The starting design is a 125-residue nanobody (VHH) that sits against strands and nearby loops of a cupin domain-containing protein from Dadabacteria bacterium. All structures and binding outcomes described here come from computation, not experiment.

Target sequence, possibly one domain of the full protein: MHVKKIDDIESEVLESANGVSRQMLIGPDEGPNFSMRKLVIEPGGGIPAHTSGAEHEQYVLGGTARVGIGDQVYEVAKGDIVFIPAGELHWYEAYGEEPFELLSVLPNRDNEMVFAK

Starting nanobody: EVQLVESGGGLVEAGGSLRLSCVASGLTVEDYAMAWFRQVPGQEREFVSHIGSIGNIAYYADSVKGRFTISRDNAKNAMYLQMNELKPDDTAVYYCAAQKFRAAPVNNREAYAFWGQGTQVTVSS

In silico complex, binder last:
């Protein structure tokens, strides 16, 4: 299917994170080189520090969060663009009263999350 | 002209508390991300705490998390740092800082455009 509505895509809980769900918008079976996913982090939730072999290109759809990238910390909100270099340690902490919503595009290869201990 | 003026430093025994104040003129604290940094002689300024311009949400260095509380009072155009359970390692000059741009790293001293002159905190054992 070439055109989809986001409301028709099932959401799945990410067990490795706190209050995080994901929708696979364009998966590897549809787009062989890249996947597009939407992440939703509930207020007070987050994704623990981790690395990935794949770079991430991300757009903030809503809400607010702190994002750690290497040793730098950023506040991000709707309309902000986030780039995570391959291999870079990063984490997310959602805050405020609304869920943090993030569009993330990344290569299909080498994109497994490796959590810091 | 923008001025940030710190006060509330002093000498305190380990385990004690102090409250630092930062009063601003020439900027509206509500519109700025505000932070505290500290400096020991011979070292670079170290990030302590940040309070964001969006949502009034605090962020802390690991070394002070759970002991320090940053807050702001927009009516007084002021920011505060409540420091509890003070340790000798907290001895430093504490600086108030401000930055308007959200996309700048909150924990990097180079991201901040405006600085106070500092207030000394000394924690005795």
């Amino acid at each position: 299917m070439h055109v989809k509505k986001i409301d028709d895509i099932e959401s799945e809980v990410l067990e490795s994170a706190n209050g995080v769900s994901r929708q696979m918008l364009i998966g590897p079976d549809e787009g062989p080189n890249f996947s597009m996913r939407k992440l939703v982090i509930e207020p007070g939730g987050g994704i623990p520090a981790h690395t990935s072999g794949a770079e991430h290109e991300q757009y903030v759809l809503g809400g607010t969060a702190r994002v750690g990238i290497g040793d730098q910390v950023y506040e991000v909100a709707k309309g902000d663009i986030v780039f995570i270099p391959a291999g870079e340690l990063h984490w997310y902490e959602a805050y405020g009263e609304e869920p943090f919503e993030l569009l993330s595009v990344l290569p299909n290869r080498d994109n497994e999350m490796v959590f810091a201990k | 002209e923008v001025q940030l003026v710190e006060s509330g430093g002093g000498l305190v025994e380990a385990g004690g508390s102090l409250r630092l104040s930062c009063v601003a003129s020439g900027l509206t604290v509500e519109d700025y991300a505000m932070a505290w940094f500290r400096q020991v002689p011979g070292q670079e300024r170290e990030f302590v705490s940040h309070i964001g311009s969006i949502g009034n949400i605090a962020y802390y260095a690991d070394s002070v998390k759970g002991r320090f509380t940053i807050s702001r009072d927009n009516a007084k155009n002021a920011m505060y740092l409540q420091m509890n359970e003070l340790k000798p390692d907290d001895t430093a000059v504490y600086y108030c800082a401000a930055q308007k741009f959200r996309a700048a790293p909150v924990n990097n001293r180079e991201a901040y455009a405006f600085w106070g002159q500092g207030t000394q905190v000394t924690v005795s054992s």

Numbering runs sequentially along each chain, with no antibody scheme. In the binder's CDR3, Val106 makes a backbone-to-backbone hydrogen bond with target Val73, and Asn107 bonds to the backbone of target Asp71 and Val73. Binder Pro105 rests on target Gln72 and Tyr74, binder Asn108 hydrogen-bonds to that same glutamine, and binder Arg102 forms a salt bridge with target Asp80. From CDR2, Ile57 lies against target Tyr95, and Tyr59 against target Arg66 and Val73. Each trial alters the binder and is compared with the best design so far.

Trial 1 is p.Ala104Phe, at a CDR3 alanine that grazes target Tyr74. Predicted binding is greatly reduced, and the nanobody can no longer be placed reliably. There may be no room for a ring here, though no contacts are available to confirm that. The alanine stays.

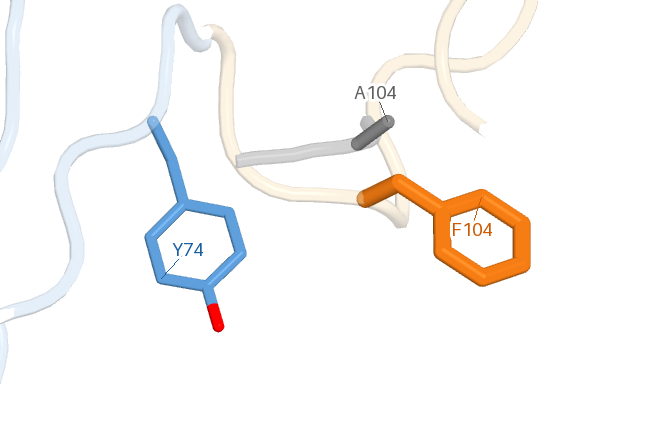
Close-up of p.Ala104Phe beside target Tyr74, with the old side chain in gray, the new one in orange and the target in blue. In every panel, a dashed line is a polar contact in that particular model; the discussion ignores those that don't recur across predictions.

Trial 2, p.Ile54Val, shortens a CDR2 side chain in light contact with target Thr64, Ala77 and Tyr95. The modelled interface deteriorates, so isoleucine is retained. Valine makes no steady contact, which suggests that the extra carbon is needed to reach the target. Binder Arg102 also stops packing against target Glu75.

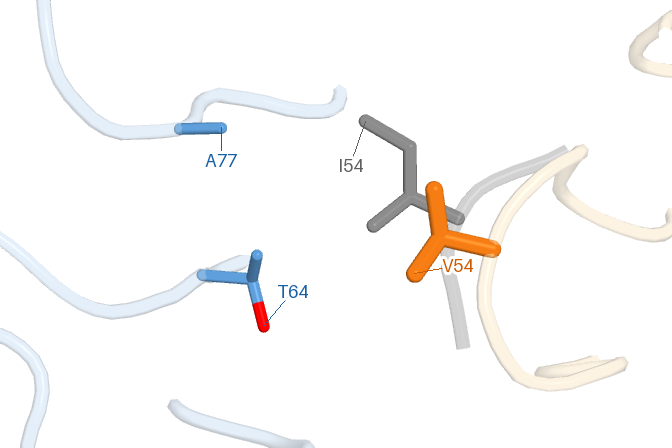
The p.Ile54Val substitution with target Thr64 and Ala77.

Trial 3 makes p.Ala103Leu in CDR3, where alanine has no consistent contact with the target. Predicted binding is improved, and the substitution is carried forward. Leucine brushes target Tyr74 and Asp80, perhaps covering a little surface that alanine cannot reach. Binder Arg102 again loses its packing against target Glu75, so that contact appears dispensable.

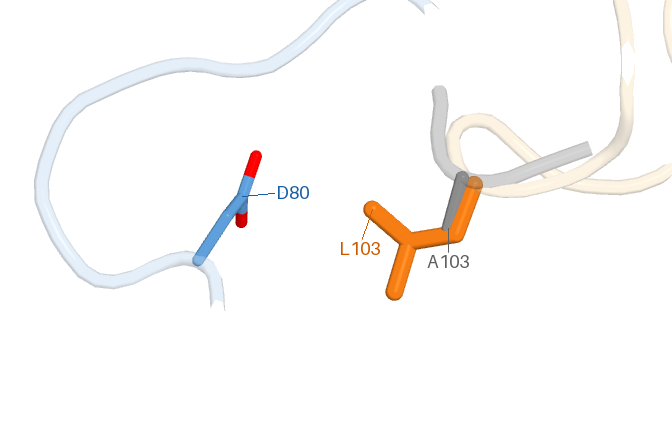
The p.Ala103Leu substitution near target Asp80.

In trial 4, p.Asn107Asp replaces the CDR3 asparagine that hydrogen-bonds to the backbone of target Asp71 and Val73 and lies against target Gln72 and Val73. This is predicted to impair binding severely and is dropped. No dependable binding pose emerges. Aspartate has nearly the same shape, but it cannot donate hydrogen bonds to backbone carbonyls, and it would put a negative charge near target Asp71. Either could explain the loss.

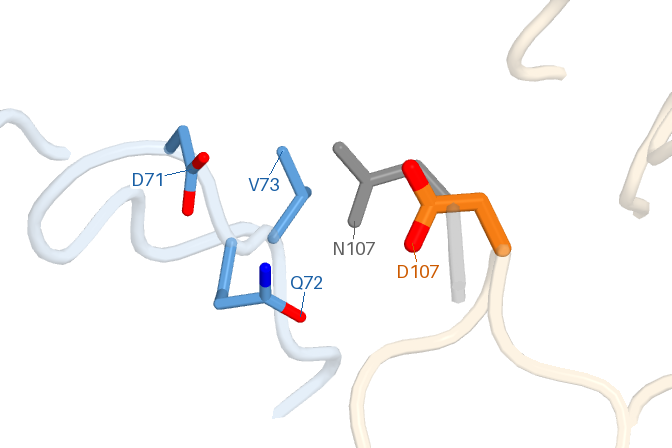
Target Asp71, Gln72 and Val73 around p.Asn107Asp.

Trial 5, p.Tyr59Met, exchanges the CDR2 ring resting on target Arg66 and Val73 for a flexible chain. Predicted binding is reduced, and tyrosine stays. Methionine reaches the same partners, so the difference probably lies in the quality of the contact: a flat, rigid aromatic ring is well suited to lying against an arginine.

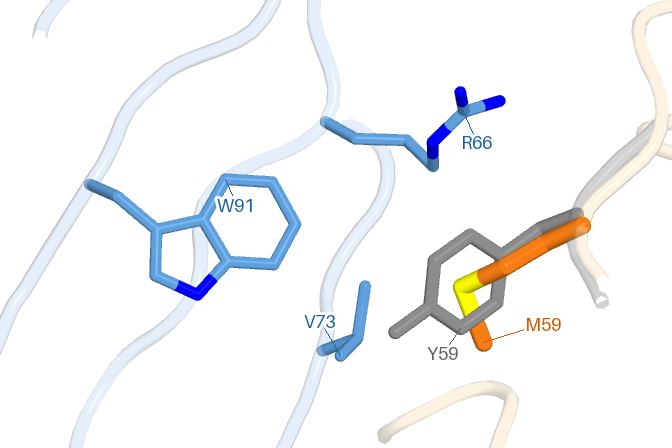
The p.Tyr59Met substitution with target Arg66, Val73 and Trp91.

Trial 6 is p.Val106Ile, at the CDR3 residue that both pairs with the backbone of target Val73 and packs against it. The modelled interface improves, making this the best design so far. Isoleucine keeps both interactions and gains no new partner at this stage. Its extra carbon may simply make the hydrophobic fit snugger.

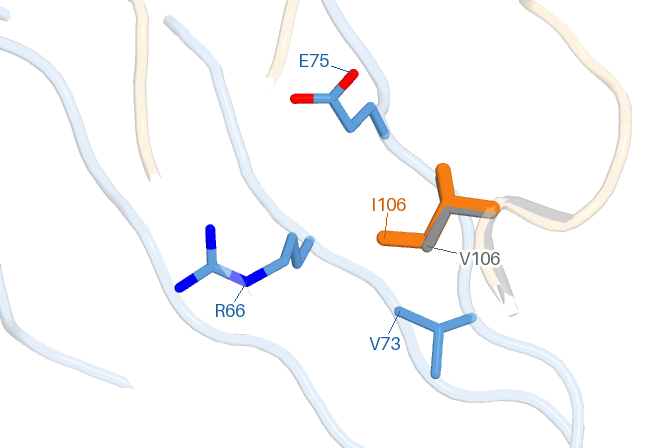
The p.Val106Ile substitution with target Arg66, Val73 and Glu75.

Trial 7, p.Gly52Leu, adds a side chain where a CDR2 glycine only just meets target Glu75. Predicted binding is essentially unchanged, and leucine is not adopted. It does settle against target Glu75 and Tyr95, but the cost of placing a nonpolar group by a carboxylate may cancel the added packing.

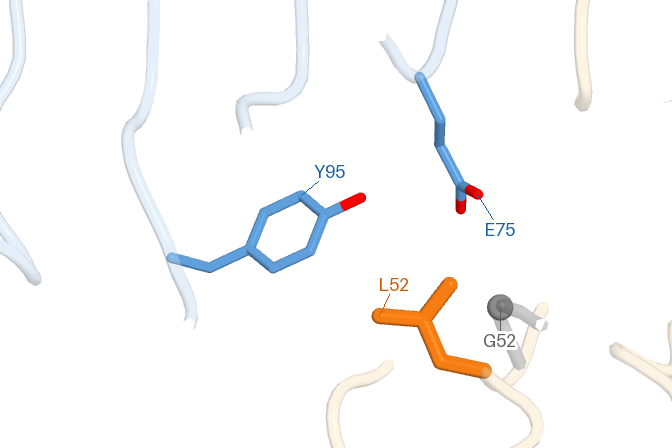
Target Glu75 and Tyr95 beside p.Gly52Leu.

Trial 8 applies p.Arg102His to the CDR3 arginine that forms the salt bridge with target Asp80. The modelled interface deteriorates sharply, so arginine remains. Histidine holds no steady contact, and new packing of binder Leu103 on target Asp80 and binder Asn108 on target Gln72 does not compensate. Being shorter and mostly neutral, histidine probably lacks both the reach and the charge for this site.

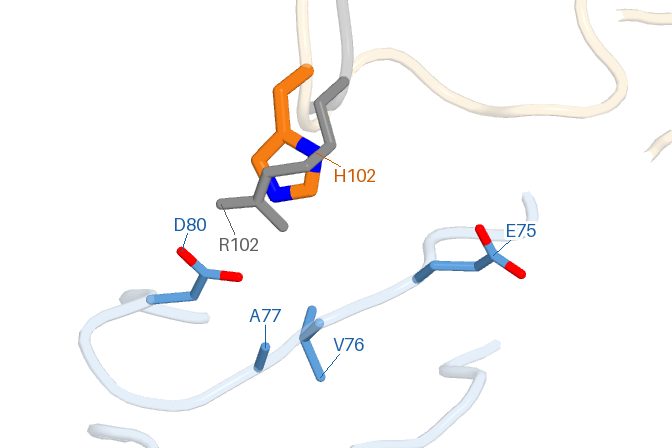
The p.Arg102His substitution with target Glu75, Val76, Ala77 and Asp80.

In trial 9, p.Ile57Met changes the CDR2 residue lying against target Tyr95. Predicted binding stays about the same, and the best design so far stands. Methionine lies against the same ring, suggesting that this contact does not depend on isoleucine's branched shape.

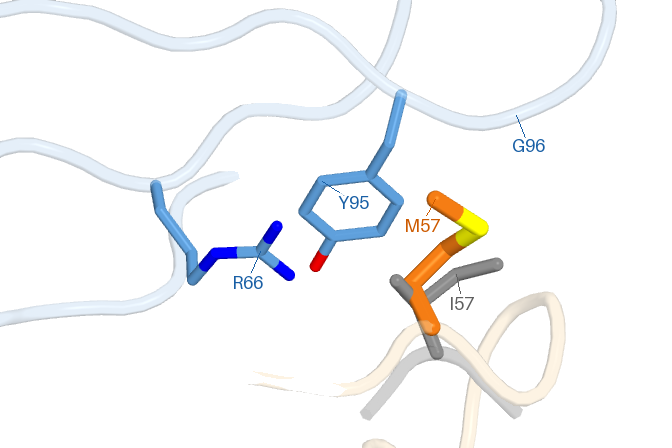
The p.Ile57Met substitution with target Arg66, Tyr95 and Gly96.

Trial 10 is p.His50Val, at a CDR2 histidine that currently packs against target Glu75. The modelled interface is neither clearly better nor worse, and histidine is kept. Valine loses touch with the target, so the histidine's contact seems to contribute little in this design.

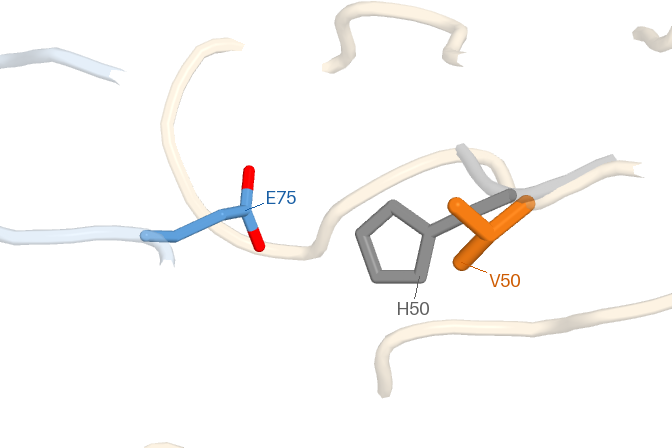
Target Glu75 next to p.His50Val.

Trial 11 combines p.Ile57Tyr in CDR2 with p.Ile106Trp in CDR3. The first isoleucine touches target Tyr95, while the second supplies backbone pairing and packing at target Val73. Together they are predicted to impair binding greatly, and neither is kept. The model finds no convincing placement for the nanobody. Tryptophan could plausibly crowd the paired backbones apart, but its effect cannot be separated from the tyrosine's.

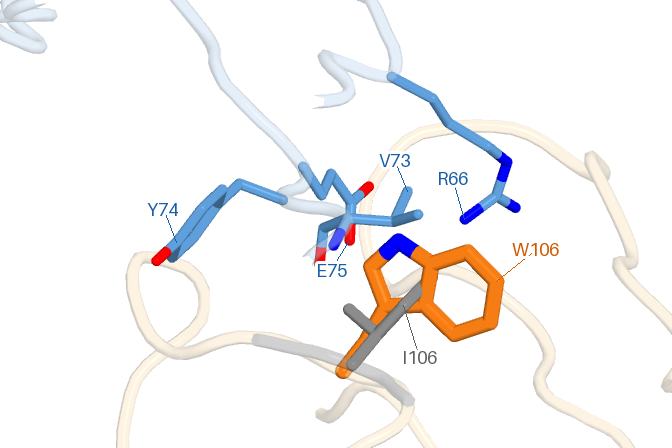
The p.Ile106Trp substitution with target Arg66, Val73, Tyr74 and Glu75.

Trial 12, p.Gly52Ser, returns to the CDR2 glycine at the fringe of target Glu75. Predicted binding is improved, and serine joins the best design so far. Its contact with the glutamate is still marginal, so the contacts do not explain the gain. A small hydroxyl may suit this acidic neighbour better than leucine does, while making the backbone less flexible than it is with glycine.

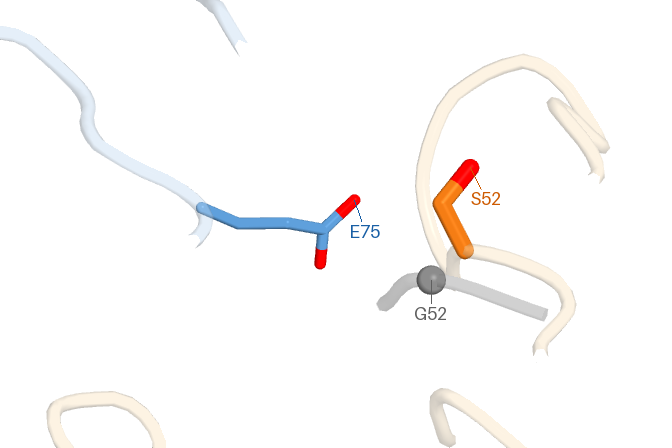
The p.Gly52Ser substitution beside target Glu75.

Trial 13 pairs p.Leu103Lys with p.Ile106Asp, both in CDR3. The leucine skims target Tyr74 and Asp80, and the isoleucine bonds to the backbone of target Val73 while now packing against both Val73 and Glu75. Predicted binding is strongly reduced, and the pair is discarded. The nanobody adopts a different pose, in which lysine hydrogen-bonds to target Gln72 and lies on target Tyr74, while aspartate has no stable contact. A charge in place of the hydrophobic partner of target Val73 is a likely cause, although neither substitution is tested alone.

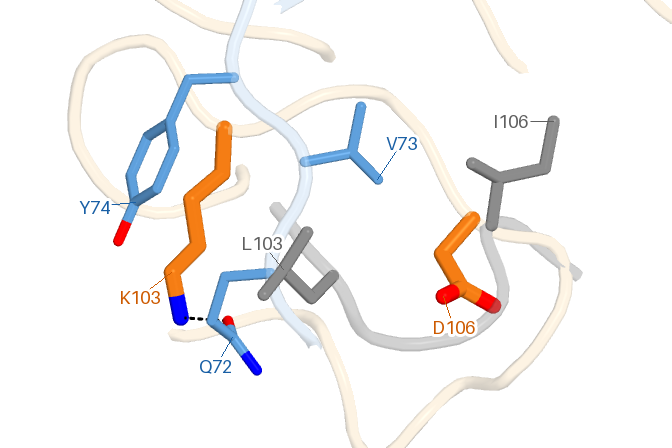
The p.Ile106Asp and p.Leu103Lys substitutions with target Gln72, Val73 and Tyr74, the old binder overlaid on the new pose.

In trial 14, p.Tyr59Asp replaces the CDR2 tyrosine, which by now contacts target Arg66, Val73 and Trp91. The modelled interface deteriorates badly, and tyrosine is retained. Aspartate only grazes target Arg66, and the backbone of binder Ala58 loses its hydrogen bond to that arginine. Target Glu75 gains packing from binder His50 and a bond to its backbone from binder Arg102, without making up the loss. Taken with the methionine result, this suggests that aromatic packing matters more here than a complementary charge.

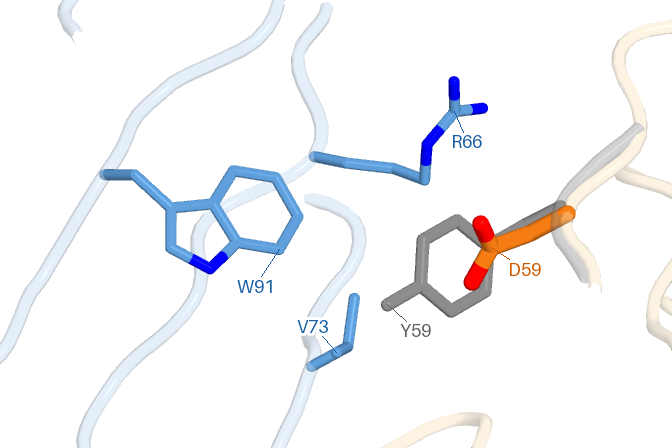
Target Arg66, Val73 and Trp91 around p.Tyr59Asp.

Trial 15 is p.Ala58Pro, at the CDR2 residue whose backbone hydrogen-bonds to target Arg66. Predicted binding is effectively unchanged, so alanine stays. The bond survives, presumably because it uses the backbone carbonyl, which proline also offers.

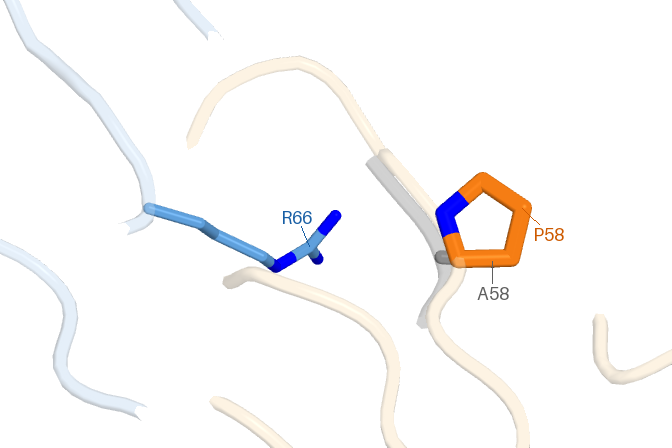
The p.Ala58Pro substitution beside target Arg66.

Trial 16, p.Ile106Leu, moves the branch point of the CDR3 residue that pairs with the backbone of target Val73 and rests against target Val73 and Glu75. The modelled interface is about as good as before, and isoleucine remains. Leucine preserves both interactions with the valine but leaves the glutamate. Aliphatic character and size appear to matter more than the exact branching.

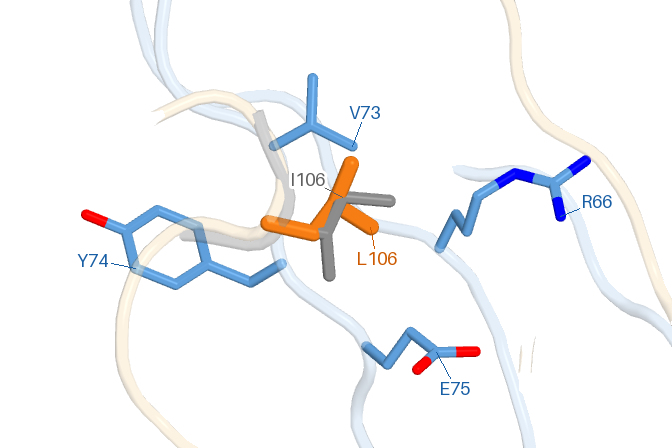
The p.Ile106Leu substitution with target Arg66, Val73, Tyr74 and Glu75.

Trial 17 combines p.Ile57Ser, at the CDR2 contact with target Tyr95, and p.Ala113Gly, at a CDR3 position with no regular target contact. The pair is predicted to improve binding, and both are carried forward. Serine still touches target Tyr95 and adds a hydrogen bond to target Arg66, which loses its bond to binder Ala58. Binder Ser52 and Ile54 now pack against target Tyr95, and binder His50 against target Glu75. A smaller residue may let CDR2 settle closer. The glycine makes no steady contact but could alter the shape of CDR3, so neither substitution can take sole credit.

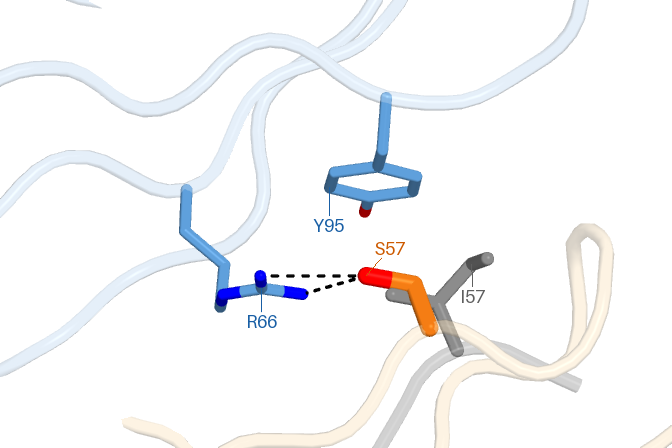
The p.Ile57Ser substitution with target Arg66 and Tyr95.

That design is the best overall, carrying p.Gly52Ser, p.Ile57Ser, p.Ala103Leu, p.Val106Ile and p.Ala113Gly. Its predicted binding is greatly improved over the start, and its interface is modelled with confidence. In this complex, binder Ser52 hydrogen-bonds to target Glu75, and binder Ile54 lies against target Thr64 as well as Tyr95.

Final nanobody: EVQLVESGGGLVEAGGSLRLSCVASGLTVEDYAMAWFRQVPGQEREFVSHISSIGNSAYYADSVKGRFTISRDNAKNAMYLQMNELKPDDTAVYYCAAQKFRLAPINNREAYGFWGQGTQVTVSS

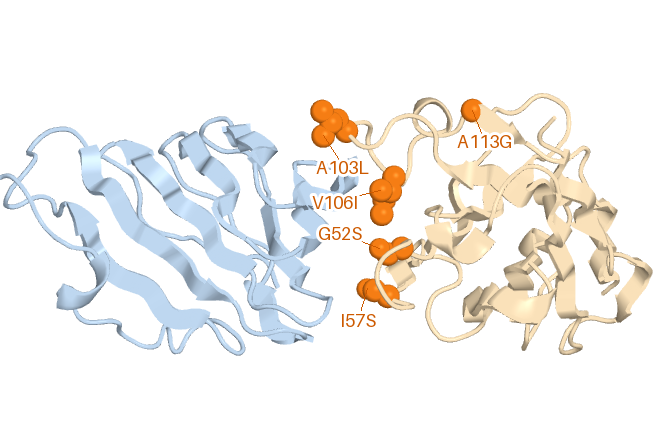
The whole final complex, with the target in pale blue, the binder in pale orange and the side chains that differ from the start as orange spheres.

Against this target, the predictions favor a CDR3 that pairs with the backbone around target Val73. That means isoleucine or leucine at binder position 106 and a hydrogen-bond-donating asparagine at 107, with Pro105, never varied here, resting on target Gln72 and Tyr74. They also favor a long, positive arginine at binder position 102 to reach target Asp80, leucine over alanine at 103, and a small residue at 104.

In CDR2, the predictions favor an aromatic residue at 59 across target Arg66, Val73 and Trp91, and isoleucine's reach at 54. Small polar serines suit binder positions 52 and 57, facing target Glu75 and Arg66, although the latter serine is tested only alongside binder Gly113. Binder positions 50 and 58 tolerate the one substitution tried at each. The changes to avoid in the binder are a bulky ring at 104, an acid at 59 or 107, loss of the arginine at 102 and, on the weaker evidence of paired substitutions, a very large or acidic residue at 106.